Substitutions in a nanobody against a Meiothermus transporter

The target is a transporter from Meiothermus, or possibly one domain of it: MRDTTVYLTVQNPLGRDLRLVGASSPVAEMVMLMEDYRETRSGQTIQGMREVKSFLLPKNGQLVLRPGGKHLMLMGLKRPLKEGERLPIRLIFEGKQEAALELKVERR

The starting nanobody, numbered sequentially rather than by an antibody scheme, is: QVQLQESGGGLVQAGESLRLSCAASGGISRFDVMGWFRQAPGKEREFVASILSSGRIHYAMDFVKGRFTISRDNSKNTLYLQMNSLKPEDTAVYYCAAILVLYDDGINTVTLYWGQGTQVTVSS

Predicted structure:
């Protein structure tokens, strides 16, 4: 498996909006911000996902990345991942602000 | 409840050093990440440095590496920033930040905490 999905909820206690504009990880070639979509064409449901440029993290609120909605996709993993492994991920916010953290990976 | 208290700011001359401290209280014994941000007058808050509970350190690439050293004392739940060779451009309010990551039911929940800031003024 060369790709994996990361879900997270980010809480923003600040009195101003933040905007997540990118992410990176040393264990992947790139990290993409993704949104699931669902369309109906001629009575048929088509499901997929698309890259988006940013996610809004509202003032005094939260950004929710969960199955069926938004997620981070790690593309081109440089090694196999272990269950329960903490992945180093750097989140990049508008204005060149960043946060480096370690997130757990779900196998199930 | 969770409080981050910065100290160690002040007025110094260019070329001098300062050591900032950030003490954390309020029931969380260990944060996953602690770090420093700064905000100069008229500018947006910017990342300076962070240190993970694993000991991994990240510095902002363009202006702090080699002059600033981040460290933490987990037994005191305290974060430090040693700032050497200070320049007038380093004048800013410095904010301590901390991140707690909780993992439950396949979802990481990231909570960000901020201190109130400490002023650093570097005169030429």
């Amino acid at each position: 498996m060369r790709d994996t999905t990361v879900y997270l909820t980010v809480q923003n206690p600040l009195g101003r909006d933040l905007r997540l504009v990118g992410a990176s990880s040393p264990v992947a070639e790139m990290v993409m911000l993704m949104e699931d979509y669902r369309e109906t064409r001629s009575g048929q449901t088509i499901q997929g996902m698309r890259e988006v440029k940013s996610f809004l993290l509202p003032k005094n609120g939260q950004l929710v990345l969960r199955p069926g909605g938004k997620h981070l996709m790690l593309m081109g993993l440089k090694r196999p991942l272990k269950e329960g492994e903490r992945l180093p991920i750097r989140l990049i916010f508008e204005g060149k602000q960043e946060a480096a953290l370690e997130l757990k990976v779900e196998r199930r | 409840q969770v409080q981050l208290q910065e100290s160690g700011g002040g007025l110094v001359q260019a070329g001098e050093s300062l050591r900032l401290s950030c003490a954390a209280s309020g029931g969380i014994s260990r944060f996953d990440v602690m770090g420093w941000f700064r905000q100069a007058p008229g500018k947006e808050r910017e990342f300076v440095a962070s240190i993970l509970s694993s000991g991994r350190i990240h510095y902002a690439m363009d202006f702090v590496k080699g002059r600033f050293t981040i460290s933490r004392d987990n037994s005191k739940n305290t974060l430090y920033l040693q700032m050497n060779s200070l320049k007038p451009e380093d004048t800013a309010v410095y904010y301590c930040a901390a991140i707690l990551v909780l993992y439950d039911d396949g979802i990481n929940t990231v909570t960000l905490y901020w201190g109130q800031g400490t002023q650093v003024t570097v005169s030429s």

All structures and changes in binding described here are computed predictions, and none has been confirmed by measurement.

Round 1 makes V33F in CDR1, H58W in CDR2 and V101Y in CDR3, and ranks worse than the starting nanobody, our initial reference. In that reference, V33 rests on target L101, H58 rests on target A100, and V101 grazes target residues 101–103. The variant cannot be placed confidently on the target. Three larger side chains may crowd this strand, but none can be blamed individually.

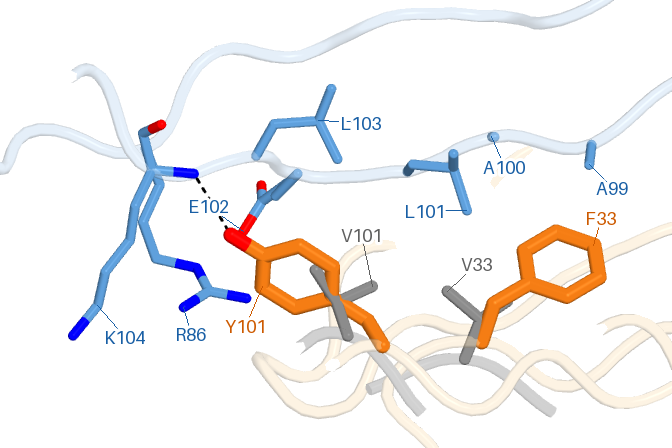
V101Y and V33F beside target A100 through K104, with old side chains gray, new ones orange and target residues blue. Dashes in these pictures mark polar contacts in a single prediction; the text goes by what most predictions agree on, which may be fewer bonds.

Round 2 tries Y103H in CDR3, and predicted affinity decreases. The tyrosine lies against target K104 and hydrogen bonds to target E106. Histidine may be too short to do both, though no reliable complex emerges to show this.

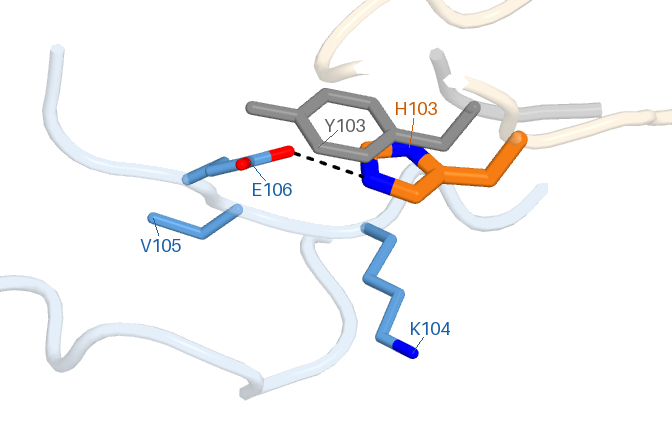
Y103H beside target K104, V105 and E106.

Round 3 pairs D32R in CDR1 with L112I in CDR3, giving a design less likely to bind, by the model. D32 only brushes target R86, as L112 does target Q11 and P13. The variant's binding mode is uncertain, so repulsion between arginines and a poor fit of the β-branched isoleucine are both just possibilities.

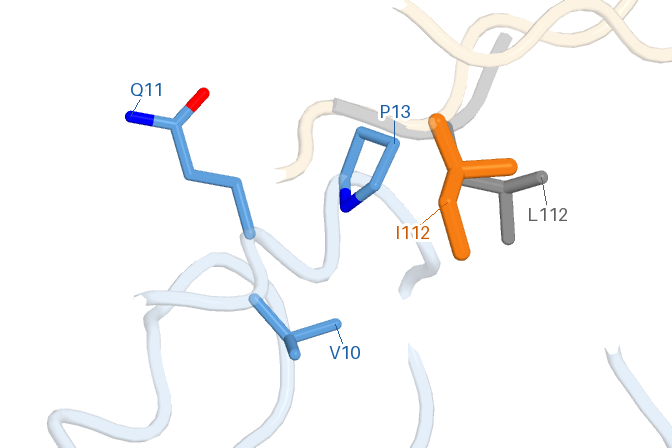
L112I near target V10, Q11 and P13.

Round 4 combines L52F in CDR2 with I99Y and T109I in CDR3, and ranks better. F52 keeps the leucine's contacts with target A100 and E102. Where I99 hardly reached the target, Y99 hydrogen bonds to the backbone of its E98 and lies over its A99 and L101. I109 turns a glancing contact with target Q11 into packing. Nanobody R45 and T111 also gain packing, while V33, H58 and I107 lose some. Better coverage of the target's strands plausibly explains the gain, and all three substitutions enter the reference together.

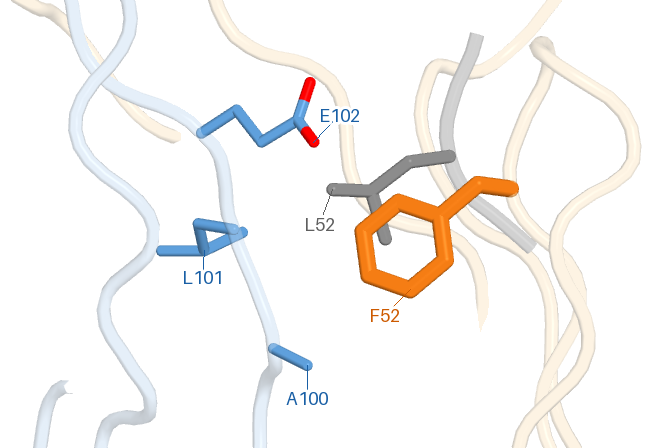
L52F beside target A100, L101 and E102.

Round 5 introduces N108R in CDR3, and predicted affinity falls steeply. N108 pairs backbone to backbone with target T9, sits against target L103 and hydrogen bonds to the backbone of target K104. A short amide suits this bridge between two strands. Arginine, which yields no dependable model, is probably too long.

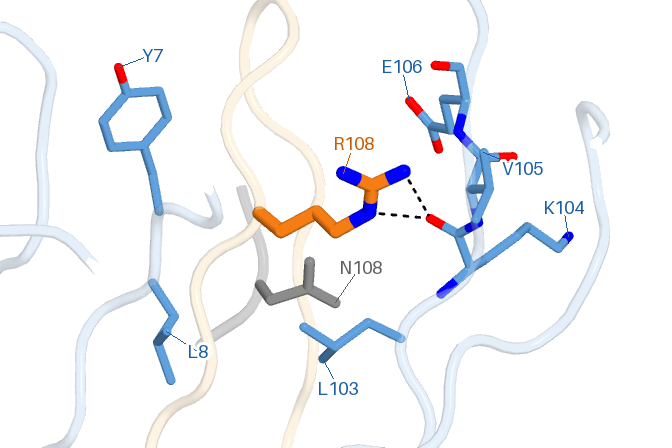
N108R among target Y7, L8, L103 and K104.

Round 6, with V33T in CDR1 and G106K in CDR3, is expected to give a stronger binder. Threonine is about valine's size, but its hydroxyl converts a marginal contact into a hydrogen bond to the backbone of target A100. K106 lies along target E106, which glycine scarcely reached. Either could be responsible, and both are carried forward.

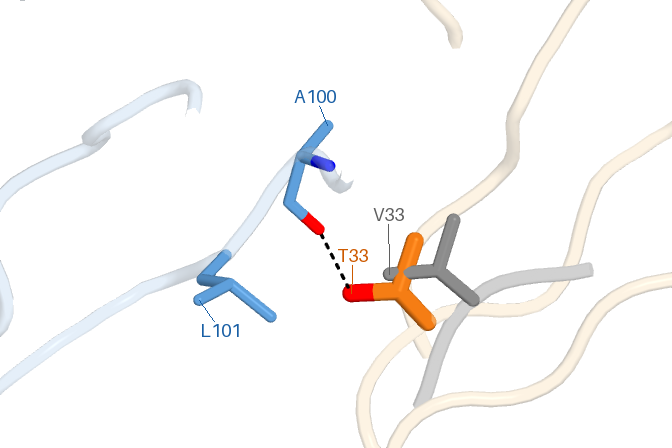
V33T beside target A100 and L101.

Round 7 makes Y103T and I109Q in CDR3 and ranks far worse. T103 still meets target K104 but loses the hydrogen bond to target E106, and Q109 gives up the packing on target Q11. Nearby, nanobody T111 loses its hydrogen bond to that same Q11 and its contact with target P13. The loop seems to loosen in two places, despite extra packing by nanobody V110.

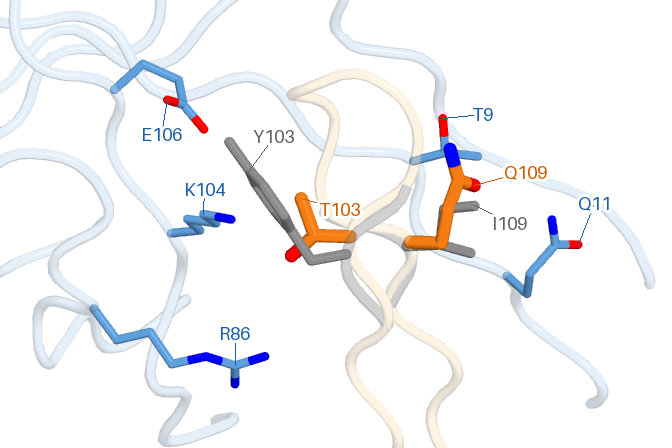
Y103T and I109Q with target T9, Q11, K104 and E106.

Round 8 brings Y99I, Y103F and K106G into CDR3, and predicted affinity drops. Positions 99 and 103 still pack against the target, but without their hydroxyls they lose the hydrogen bonds to its E98 backbone and its E106, respectively. The lysine's packing goes too. The polar contacts may matter, though the three effects cannot be separated.

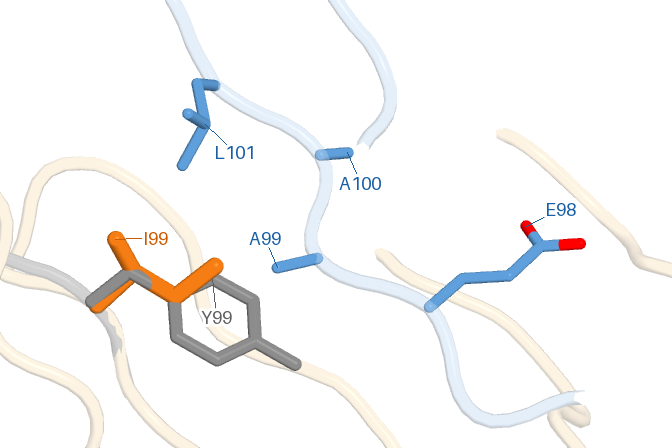
Y99I beside target E98 through L101.

Round 9 tests I107W and V110H in CDR3, and the model finds binding much less likely. I107 leans on target L8, while V110 pairs its backbone with target T9 and Q11 and sets its side chain against target L101. No convincing complex forms, perhaps because these nonpolar sites lack room for the rings.

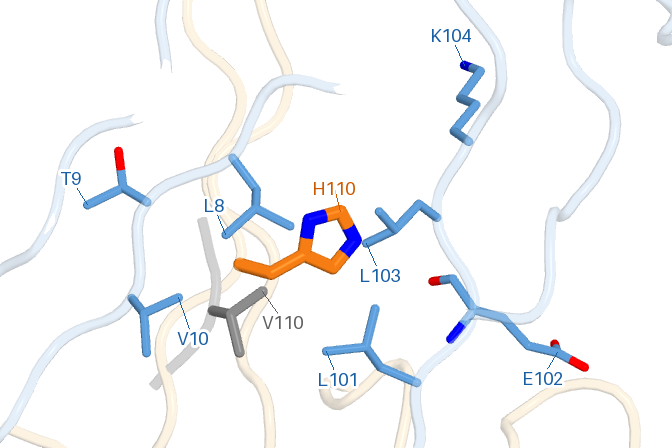
V110H among target T9, V10, Q11 and L101.

Round 10 changes only H58D in CDR2, which ranks better and joins the reference. The contacts do not explain it: histidine just skims target R90, aspartate holds no lasting contact, and nanobody F52 loses some packing on target L101. Longer-range attraction between the carboxylate and the target's R90 is one possibility.

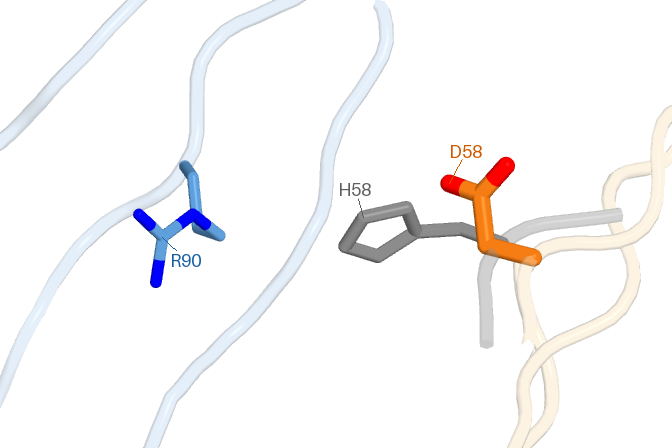
H58D near target R90.

With S50N in CDR2, round 11 increases predicted affinity. Serine has no consistent partner, whereas the longer asparagine just reaches target R90 and A100. It may fill a small polar gap, although such faint contacts are thin evidence. N50 is kept.

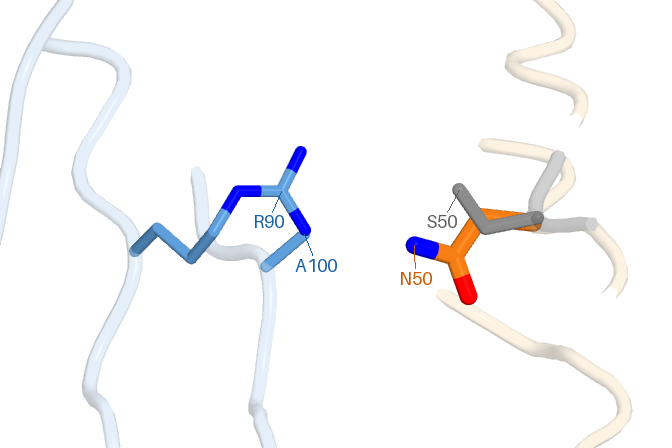
S50N near target R90 and A100.

Round 12 makes K106G alone in CDR3, and the ranking is essentially unchanged. The lysine packs against target E106 and R108 and forms a salt bridge with the former, but its charge sits close to the arginine's. Attraction and repulsion may roughly cancel. This hints that V33T drove round 6 and that the tyrosine substitutions mattered more in round 8. The reference keeps K106.

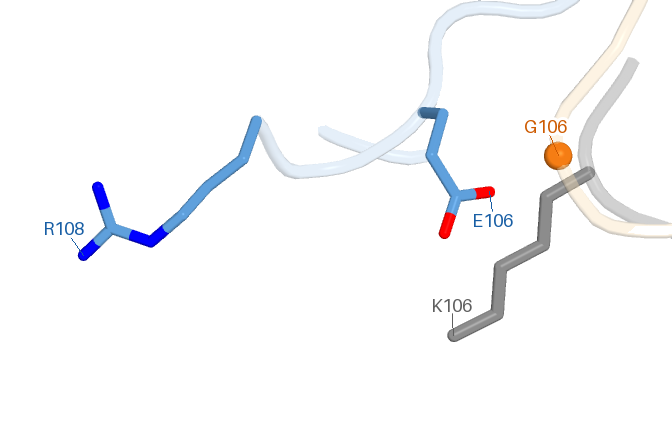
K106G beside target E106 and R108.

Round 13 puts T111P into CDR3, and a far weaker binder is expected. T111 hydrogen bonds to target Q11 and packs against it and target P13. The variant has no trustworthy placement. Proline removes the hydroxyl and probably distorts the backbone pairing of neighbouring nanobody V110.

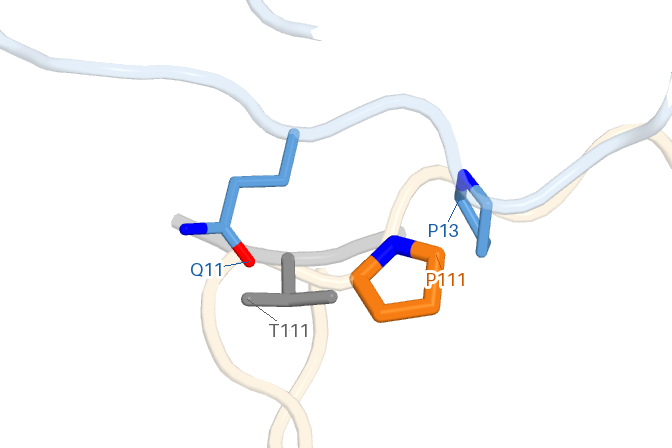
T111P beside target Q11 and P13.

Round 14, V110S in CDR3, ranks far worse. Serine could in principle keep the backbone bonds to target T9 and Q11, yet the complex no longer models with confidence. Valine's preference for strands and its nonpolar contact with target L101 probably hold that pairing in place, which would also fit the histidine result in round 9.

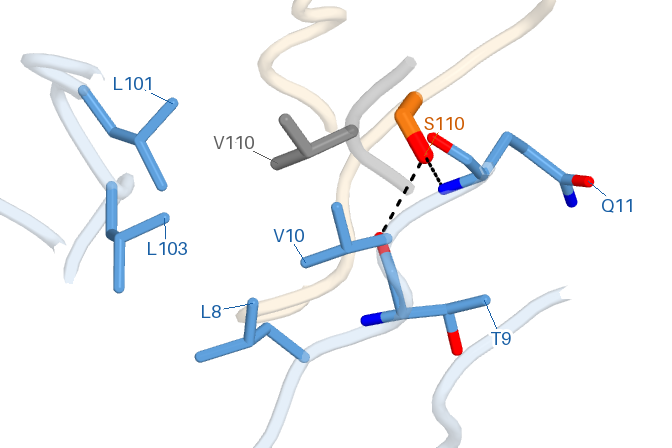
V110S among target T9, V10, Q11 and L101.

Round 15 tries Y103K in CDR3, which lowers predicted affinity. Lysine retains the contact with target K104 and even adds a salt bridge to target E106, to which the tyrosine is no longer hydrogen bonded in this reference. Taken with the histidine result, this suggests that tyrosine's broad ring fits against target K104 in a way that a charge pair cannot replace.

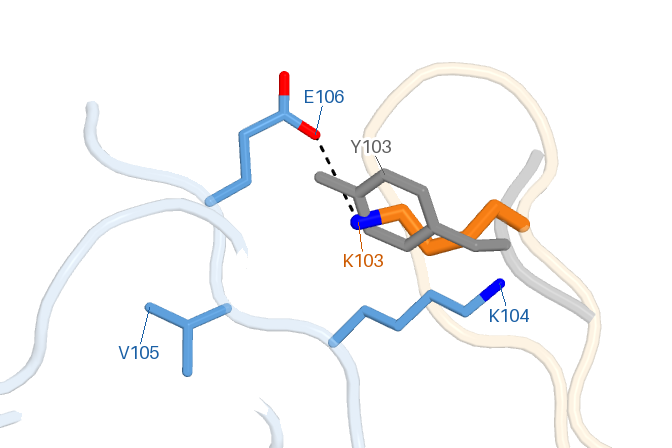
Y103K beside target K104, V105 and E106.

In round 16, R56H in CDR2 leaves predicted affinity about level. Arginine's salt bridge with target E102 disappears, and histidine finds no stable partner. The bridge evidently adds little, perhaps because water competes for both charges. R56 stays.

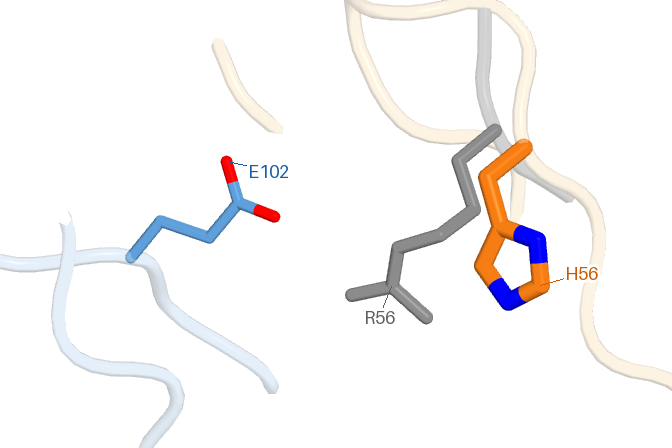
R56H near target E102.

Round 17 makes T33M in CDR1, and binding becomes far less likely, by the model. Methionine loses the hydrogen bond to the backbone of target A100, and nanobody F52 also loses its packing on that alanine. As with phenylalanine in round 1, a larger side chain may simply not fit.

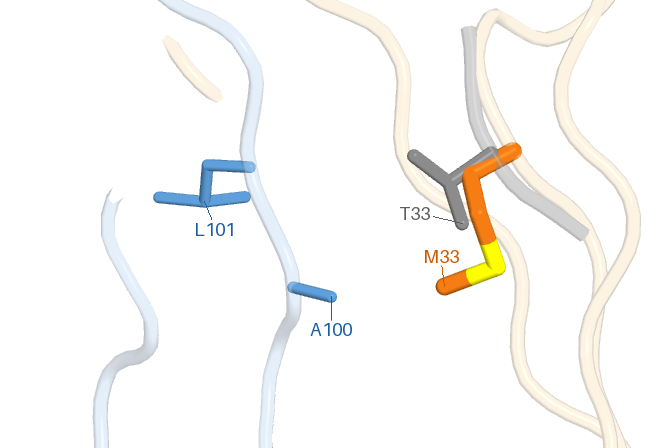
T33M beside target A100 and L101.

The best design is the reference established in round 11. It carries V33T, S50N, L52F, H58D, I99Y, G106K and T109I, ranks far better than the start, and has a confidently predicted interface. Its sequence is: QVQLQESGGGLVQAGESLRLSCAASGGISRFDTMGWFRQAPGKEREFVANIFSSGRIDYAMDFVKGRFTISRDNSKNTLYLQMNSLKPEDTAVYYCAAYLVLYDDKINIVTLYWGQGTQVTVSS

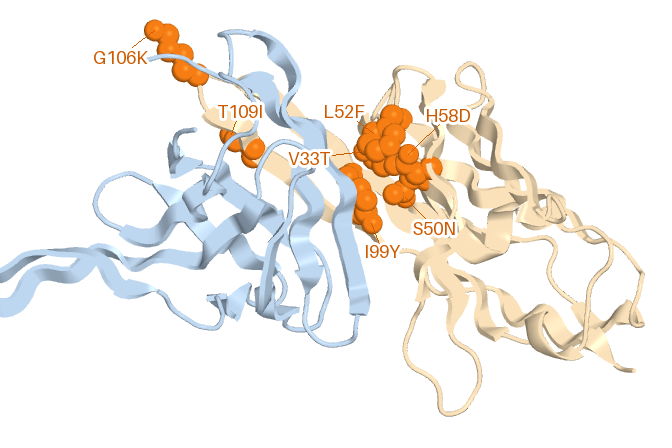
The whole final complex, with the target pale blue, the nanobody pale orange and side chains that differ from the start as orange spheres.

The predictions favor a binder whose CDR3 runs as an extra strand along target T9 to Q11, paired through the backbones of nanobody N108, V110 and L112. That stretch prefers a short amide at 108, a compact nonpolar side chain at 110 and threonine at 111. Against target E98 to K104, they favor a small hydrogen bond donor at nanobody position 33 and tyrosine at 103. Nanobody F52, Y99 and I109 are supported as a group, and N50 and D58 are favored near target R90 despite little direct contact.

The things to avoid are bulk at nanobody positions 33 and 108, polar residues at 110 and proline within the paired strand. Salt bridges from positions 56 and 106 appear dispensable, and predicted affinity seems to depend more on close fit and hydrogen bonds to the target's backbone.